Biochemist: A tyrosine at the end of a helix in the replication protein RepB lies against both chains of our starting antibody Fv, so I take it as our landmark.

The target sequence is: MAKEKARYFTFLLYPESIPSDWELKLETLGVPMAISPLHDKDKSSIKGQKYKKAHYHVLYIAKNPVTADSVRKKIKLLLGEKSLAMVQVVLNVENMYLYLTHESKDAIAKKKHVYDKADIKLINNFDIDRYVTLDVEEKTELFNVVVSLIRAYTLQNIFDLYDFIDENGETYGLTINLVNEVIAGKTGFMKLLFDGAYQRSKRGTKNEER

The starting design is: VH: QVQLQESGPGLVAPSQSLSITCTVSGFIPTYDGNNWVRQPPGKGLEWLGMIDSKGNAHYNSALKSRLSISKDNSKSQVFLKMNSLHTDDTARYYCARNKILGFGYWGQGTTLTVSS VL: DIVLTQSPASLSASVGETVTITCRASGNSEQFVAWYQQKQGKSPQLLVYYTSKLADGVPSRFSGSGSGTQYSLKINSLQPDDFGSYYCQHIDPNTFTFGGGTKLEIK

Structure prediction before any mutation:
Amino acid sequence: MAKEKARYFTFLLYPESIPSDWELKLETLGVPMAISPLHDKDKSSIKGQKYKKAHYHVLYIAKNPVTADSVRKKIKLLLGEKSLAMVQVVLNVENMYLYLTHESKDAIAKKKHVYDKADIKLINNFDIDRYVTLDVEEKTELFNVVVSLIRAYTLQNIFDLYDFIDENGETYGLTINLVNEVIAGKTGFMKLLFDGAYQRSKRGTKNEER
Amino acid sequence: QVQLQESGPGLVAPSQSLSITCTVSGFIPTYDGNNWVRQPPGKGLEWLGMIDSKGNAHYNSALKSRLSISKDNSKSQVFLKMNSLHTDDTARYYCARNKILGFGYWGQGTTLTVSS
Amino acid sequence: DIVLTQSPASLSASVGETVTITCRASGNSEQFVAWYQQKQGKSPQLLVYYTSKLADGVPSRFSGSGSGTQYSLKINSLQPDDFGSYYCQHIDPNTFTFGGGTKLEIK
């Protein structure tokens, strides 16, 4: 039976079950990871126990699609056979990232303990922005914003657009990574837009000369 | 879910300085600017300024000489400082955050009264 | 800086009526216009962004439209809960400008 391959995974690490240099060992894998604060205040459902066993949540970004079992075996080899039992596929990276501190929608609704964002540890250049996935409607909305910016500020090429987003992108909810995602596969249309901006600027110049 | 909460002094004498803190929870720490908006009693909204994720502040040009906006990312706090207060600065002060092309998240606001 | 002139400044209407609030910009806003509702004693709430897109949870009886320098917010079939003030907003790089507001009162 074929096993599902994915790129995004989460698993738990328990401090008593991993070596003292576990963070440095994880860095040697060369893949981006985000590590939660130590969750030592999660309420237990077990009678007679106030808190669950203290643990870290790890968000793991594989370079290529692999199985959860492949990731599990890799971590066990690195951190020891007792380091973890299960690796889960993550369907929404942003939601799992927010869950690292219990700031996801469901964790807030259940009134879970909120951990400090400053205690999140990032490994191998993990950047949450690179893993946010836009649905079709969100891509369409942001693409229209990009078109409006090209028109409004006469952005004549991709570098004009990038410079504009580097300086002003937060006003419009845009980063270079989001722009690249929303314009992906639209290179012909983007060329028409940039050419149009260029031609408009030349037409204004011709009119002034005359 | 997402929460912004302002705290400030409530009552301040003229010519003194205002310091208001906005505490932010439930956000990923990138991409959204933090804005300050005020509303005098019975009047409209006035944008005061913002601070971006890089720590660069931008101000309403009419008020720029009296404003300072800063932040402390480790505490998820944004600060508004306003100098040389006038009675006309009496207003409700809000912090707000962007969500795509608008301020999608607002605090409850905190009232400042400038009176002797 | 772009100046926004919002009209009318005050408006009385009955439940079930349809009203339109307008916002005129001193220059081309290029669709970067948002609308806010502020109920009595509450914080403002985003209704419309990018001229015509409804914010999450906003009823479809609200609609925005416009282009260039002329923008409108339309409220179909007014409900009792719609009383309050309405503001348009123009968005520029790192600068945000509000209109003067429209107070909507029950007749």

Structural biologist: That is the target's Y172, touched by heavy-chain L101 and light-chain F32. Numbering runs sequentially along each chain. Every structure and outcome here is a computed prediction, with no laboratory measurement behind it.

Biochemist: What comes of heavy-chain I28V/light-chain N94T, in CDR-H1 and CDR-L3?

Structural biologist: It ranks about level with the start, which remains the current lead. The pose shifts, the valine gives up the isoleucine's packing around target Y97 and L98, and the threonine loses the asparagine's hydrogen bonds to target T171. Those contacts may be dispensable.

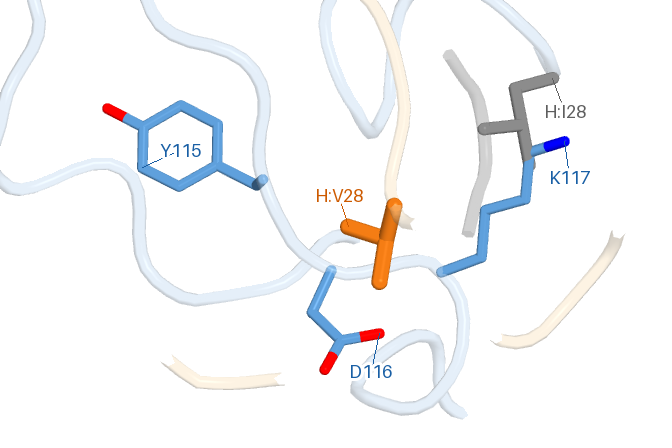
Heavy-chain I28V near target Y115, D116 and K117, with the old side chain gray, the new one orange and the target blue. In every panel, a dashed line is a polar contact in that particular model; the discussion ignores those that don't recur across predictions.

Biochemist: And heavy-chain G33D/light-chain F32G, in CDR-H1 and CDR-L1?

Structural biologist: That candidate ranks far worse and yields no reliable pose. Light-chain F32 rests on target S148, L149 and Y172, a surface glycine cannot cover. Heavy-chain G33 grazes target E170, which could repel an aspartate. Either change might be responsible.

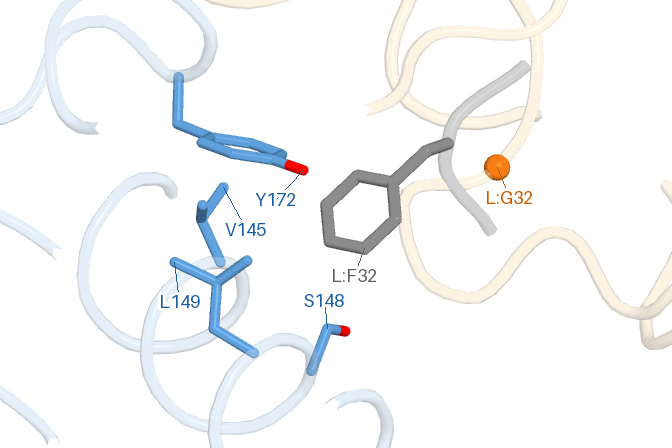
Light-chain F32G laid onto the earlier pose, beside target V145, S148, L149 and Y172.

Biochemist: What about light-chain D92G alone, in CDR-L3?

Structural biologist: It comes out ahead in the prediction and becomes the current lead. The aspartate's hydrogen bond to target Y153 goes, and the glycine only brushes the surface. The pose moves, shedding some contacts, but light-chain P93 gains a backbone hydrogen bond to target T171, while light-chain E30 and F32 reach target R151 and V145 respectively. Removing the side chain probably lets the loop settle better.

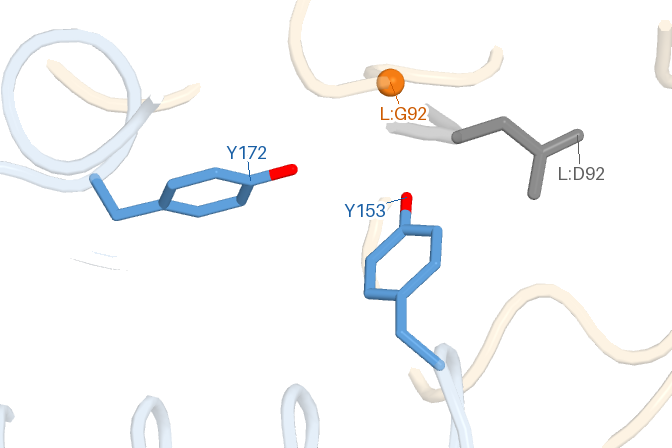
Light-chain D92G beside target Y153 and Y172.

Biochemist: How does light-chain E30Q/F32I fare, with both changes in CDR-L1?

Structural biologist: It ranks worse. Neutral glutamine loses the glutamate's salt bridge to target R151 and backbone hydrogen bond to S148. In a shifted pose, isoleucine keeps only target Y172, whereas phenylalanine also covers V145, S148 and L149. A broad ring seems to suit that patch, though the two losses cannot be separated.

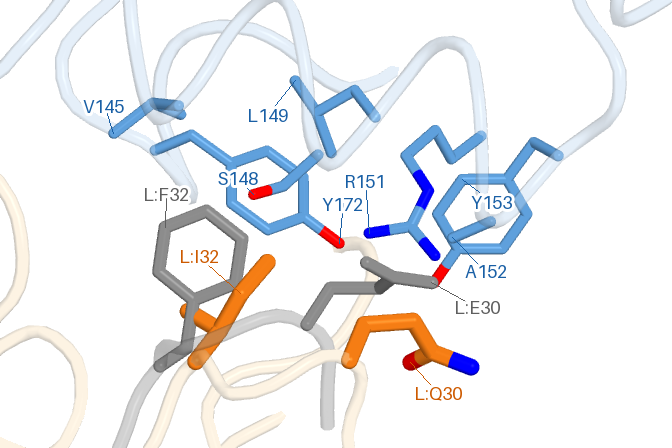
Light-chain E30Q/F32I with target S148, L149, R151 and Y172.

Biochemist: Suppose we take heavy-chain Y31L/light-chain Y50D, in CDR-H1 and CDR-L2.

Structural biologist: This candidate comes out behind. Light-chain Y50 lies against target N144 and V145, hydrogen-bonding to the N144 backbone and to S148; the short aspartate holds none of that. The binder moves, and the leucine finds target D129 and V132, where heavy-chain Y31 only skims E170. I suspect the light-chain loss matters more.

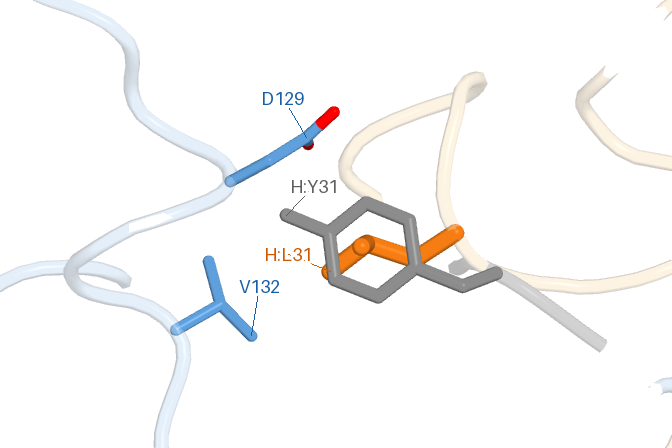
Heavy-chain Y31L with target D129 and V132, the old binder overlaid on the new pose.

Biochemist: And heavy-chain F27Y/Y31S, both in CDR-H1?

Structural biologist: The pair is predicted to be harmless, but brings no gain. The new tyrosine leans on target E103, where phenylalanine just grazes I108, and serine drops a faint contact with target E170. This loop looks peripheral.

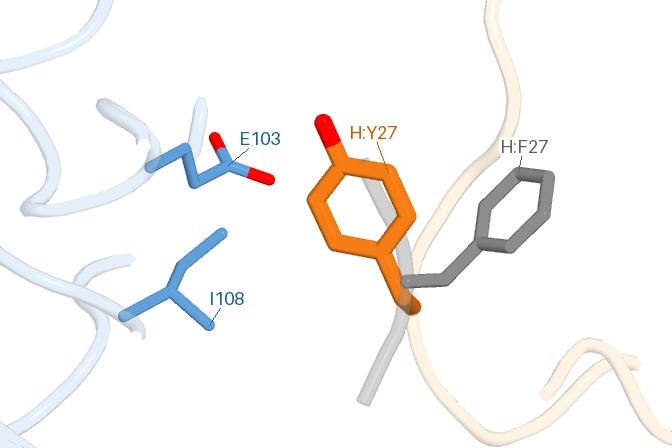
Heavy-chain F27Y near target E103 and I108.

Biochemist: What does heavy-chain I28Y/light-chain P93H do?

Structural biologist: It ranks about the same, so the current lead stands. Histidine keeps the proline's contacts with target Y153, F164, N168 and T171, adding hydrogen bonds to Y153 and Y172. The heavy-chain position goes from no lasting contact to a glancing one near target E103. The contacts don't explain why the extra bonds bring nothing.

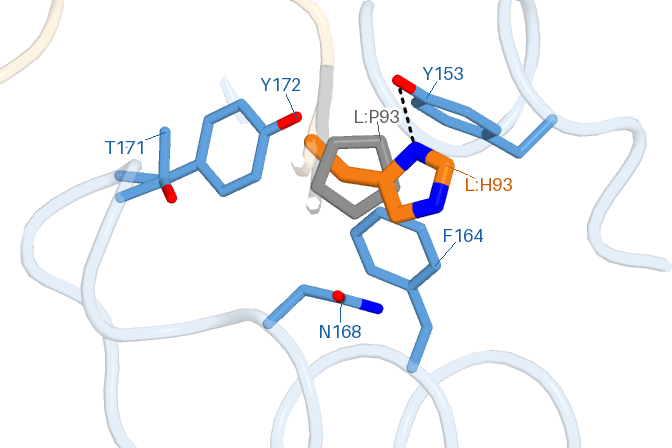
Light-chain P93H among target Y153, F164, N168, T171 and Y172.

Biochemist: How about heavy-chain I100F, in CDR-H3, together with light-chain Y50V?

Structural biologist: They come out far behind. Phenylalanine reaches target E138 and L142, where isoleucine has no stable partner, but valine loses the tyrosine's whole hold on target N144, V145 and S148. The pose shifts, breaking the salt bridge from light-chain E30 to target R151. The new packing apparently cannot compensate, and may itself displace the binder.

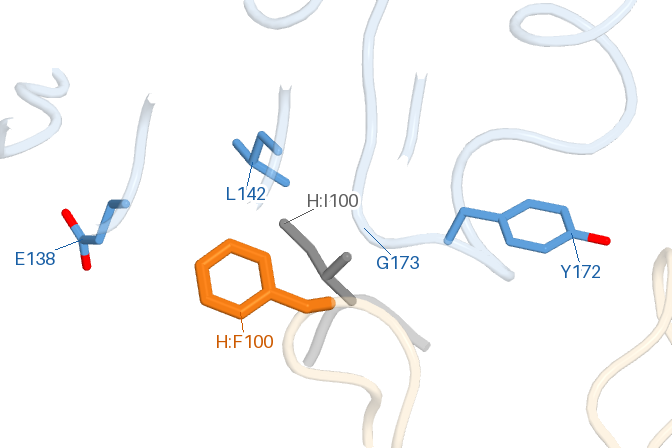
Heavy-chain I100F near target E138 and L142, the old binder overlaid on the new pose.

Biochemist: And light-chain E30Y/P93A?

Structural biologist: That is predicted to be helpful, and both changes pass into the current lead. Tyrosine keeps the backbone bond to target S148 and the packing on R151 and A152, trading the salt bridge for a hydrogen bond to R200. Alanine still sits against target F164 and N168, with backbone bonds now to Y153 and Y172 instead of T171. Unlike proline, it has a backbone NH to offer, which may help, but neither change can claim the gain alone.

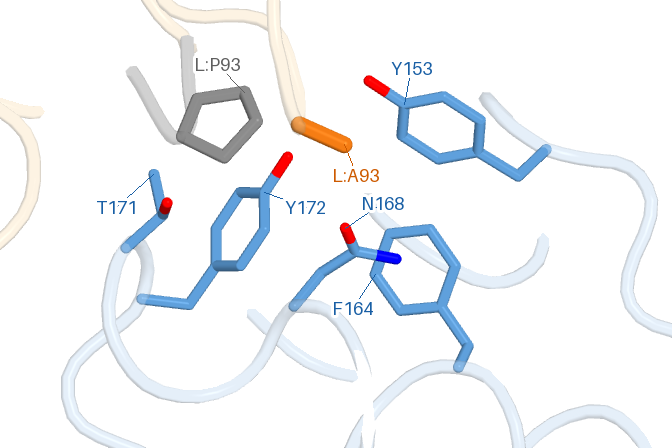
Light-chain P93A among target Y153, F164, N168, T171 and Y172.

Biochemist: What happens with light-chain F32W/Y50L?

Structural biologist: It ranks far worse. Tryptophan extends to target A152 and Y153 but leaves V145, while leucine keeps only V145 and cannot make the tyrosine's hydrogen bonds. As the pose shifts, light-chain Y30 loses target S148, R151 and R200. The bulkier ring, the missing tyrosine or both could be unseating the light chain.

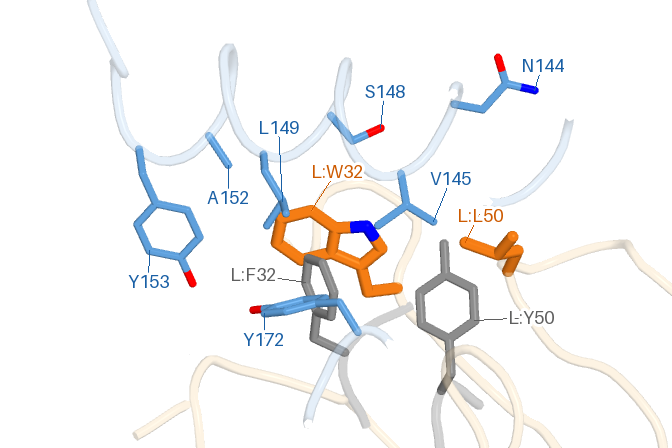
Light-chain F32W/Y50L with target N144, V145, S148, Y153 and Y172.

Biochemist: Where does heavy-chain Y31E/light-chain G92P land?

Structural biologist: Behind the current lead. Glutamate loses the tyrosine's packing on target G173 and brings negative charge toward an acidic region. Proline makes a backbone bond to target Y172, which glycine merely brushes, yet may stiffen the loop unfavorably. Either could account for the drop.

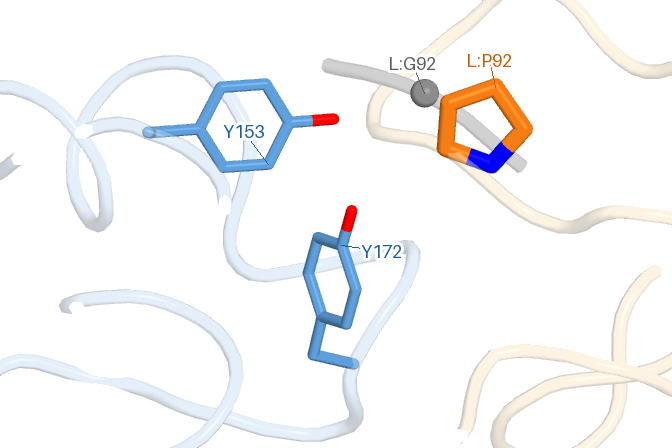
Light-chain G92P beside target Y153 and Y172.

Biochemist: And heavy-chain Y31R with light-chain F96S, in CDR-L3?

Structural biologist: The ranking hardly moves, and neither is kept. Arginine exchanges packing on target G173 for a salt bridge with D129, and heavy-chain K54 pairs with target D166. Serine loses the phenylalanine's contact with target T171. Gains and losses may cancel, or all be minor.

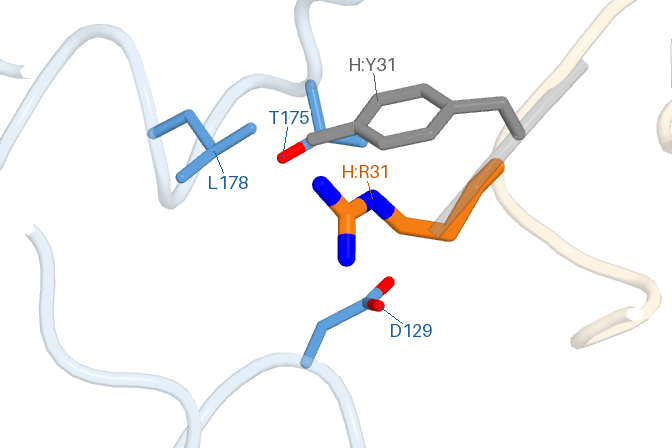
Heavy-chain Y31R near target D129, T175 and L178, the old binder overlaid on the new pose.

Biochemist: What of heavy-chain T30N, in CDR-H1, with light-chain N94K?

Structural biologist: This candidate ranks better and takes over as the current lead. Heavy-chain position 30 has no persistent contact before or after. Light-chain N94 has none by now either, but lysine hydrogen-bonds to the backbone of target E167. Heavy-chain K54 also gains a salt bridge to that glutamate. Positive charge plausibly suits this acidic stretch, although the lysine change is not isolated.

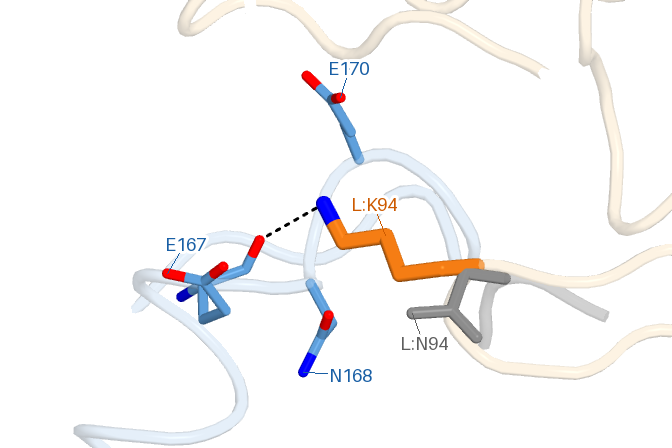
Light-chain N94K near target E167, N168 and E170.

Biochemist: How does light-chain G92V/A93L compare?

Structural biologist: It falls far behind in the prediction. Valine, like glycine, scarcely meets the target. Leucine loses the alanine's packing on target F164 and N168 and its backbone bonds to Y153 and T171, keeping only the one to Y172. The pose shifts, perhaps because adjacent branched side chains distort the loop. Size at light-chain 93 alone is a poor explanation, since histidine is tolerated there.

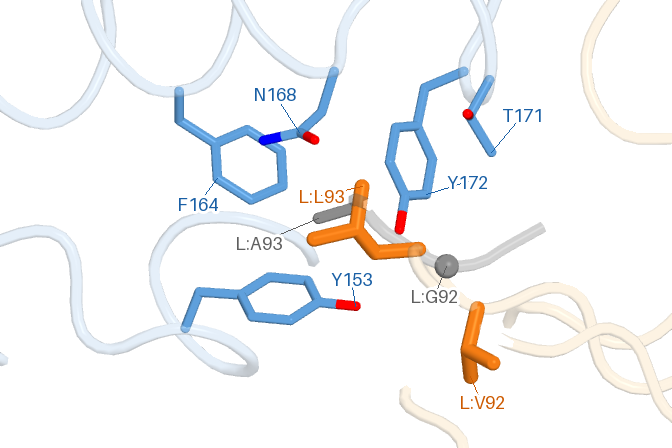
Light-chain G92V/A93L with target Y153, F164, N168, T171 and Y172.

Biochemist: And light-chain Y50S by itself?

Structural biologist: It is predicted to be harmful. Serine retains a hydroxyl but loses the packing on target N144 and V145 and the hydrogen bonds to N144 and S148. This isolates the tyrosine's contribution: its ring probably both covers the helix and gives the hydroxyl its reach.

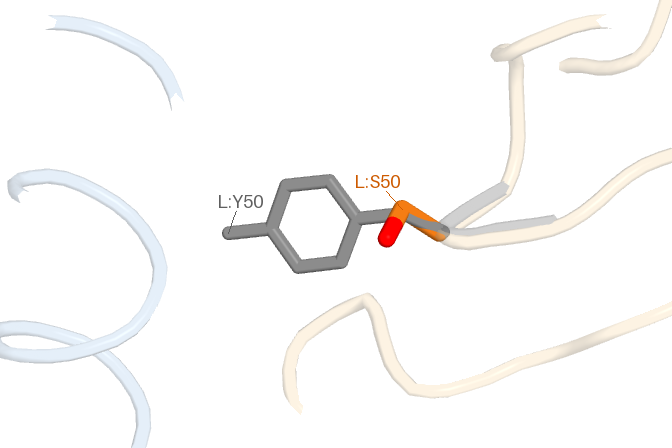
Light-chain Y50S, the old binder overlaid on the new pose, with no target residue near enough to draw.

Biochemist: What about reversing a charge in CDR-H2, with heavy-chain D52K?

Structural biologist: That ranks worse. The aspartate sits close to the like charges of target E167 and E170, and lysine instead hydrogen-bonds to N168 and the E167 backbone. However, heavy-chain K54 loses its bonds to target D166 and E167, and light-chain K94 switches from target E167 to N168. The added lysine seems to compete with its neighbors.

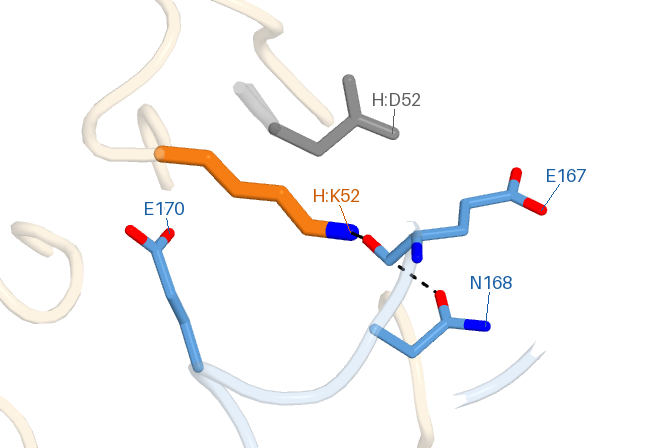
Heavy-chain D52K near target E167, N168 and E170.

Biochemist: Which design is best overall?

Structural biologist: The one carrying heavy-chain T30N and light-chain E30Y/D92G/P93A/N94K. It ranks far better than the start, with a confidently predicted interface.

Its sequence is: VH: QVQLQESGPGLVAPSQSLSITCTVSGFIPNYDGNNWVRQPPGKGLEWLGMIDSKGNAHYNSALKSRLSISKDNSKSQVFLKMNSLHTDDTARYYCARNKILGFGYWGQGTTLTVSS VL: DIVLTQSPASLSASVGETVTITCRASGNSYQFVAWYQQKQGKSPQLLVYYTSKLADGVPSRFSGSGSGTQYSLKINSLQPDDFGSYYCQHIGAKTFTFGGGTKLEIK

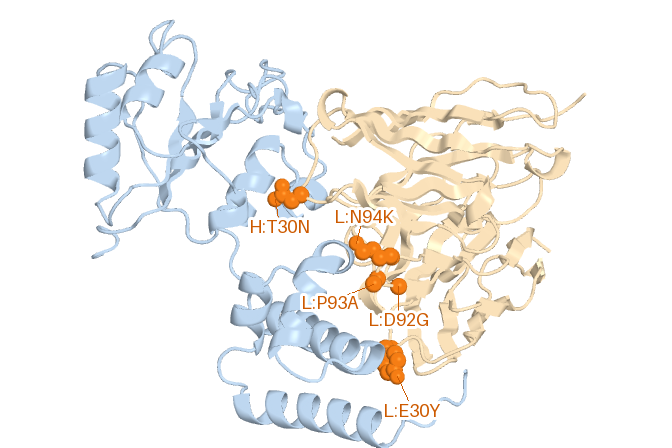
The whole final complex, with the target pale blue, the binder pale orange and the side chains that differ from the start as orange spheres.

Biochemist: So what does this target want from a binder?

Structural biologist: The predictions favor light-chain aromatics along the helix from target N144 to A152. Tyrosine at light-chain 50 has the clearest support, since every candidate replacing it falls behind. Phenylalanine at light-chain 32, spanning target V145, S148, L149 and Y172, and tyrosine at light-chain 30, over R151 and A152, are supported only by paired changes.

In CDR-L3 they favor glycine at light-chain 92 and alanine at 93, letting the backbone bond to target Y153, T171 and Y172. The acidic stretch from target D166 to E170 suits lysines at light-chain 94 and heavy-chain 54, with heavy-chain S53 hydrogen-bonding to target E170. CDR-H1 appears comparatively forgiving at heavy-chain 27, 28 and 31.

They argue against losing the light-chain aromatics, stiffening or branching the 92–93 segment of that chain, and putting another lysine at heavy-chain 52. New contacts count for little in these predictions when they displace established ones.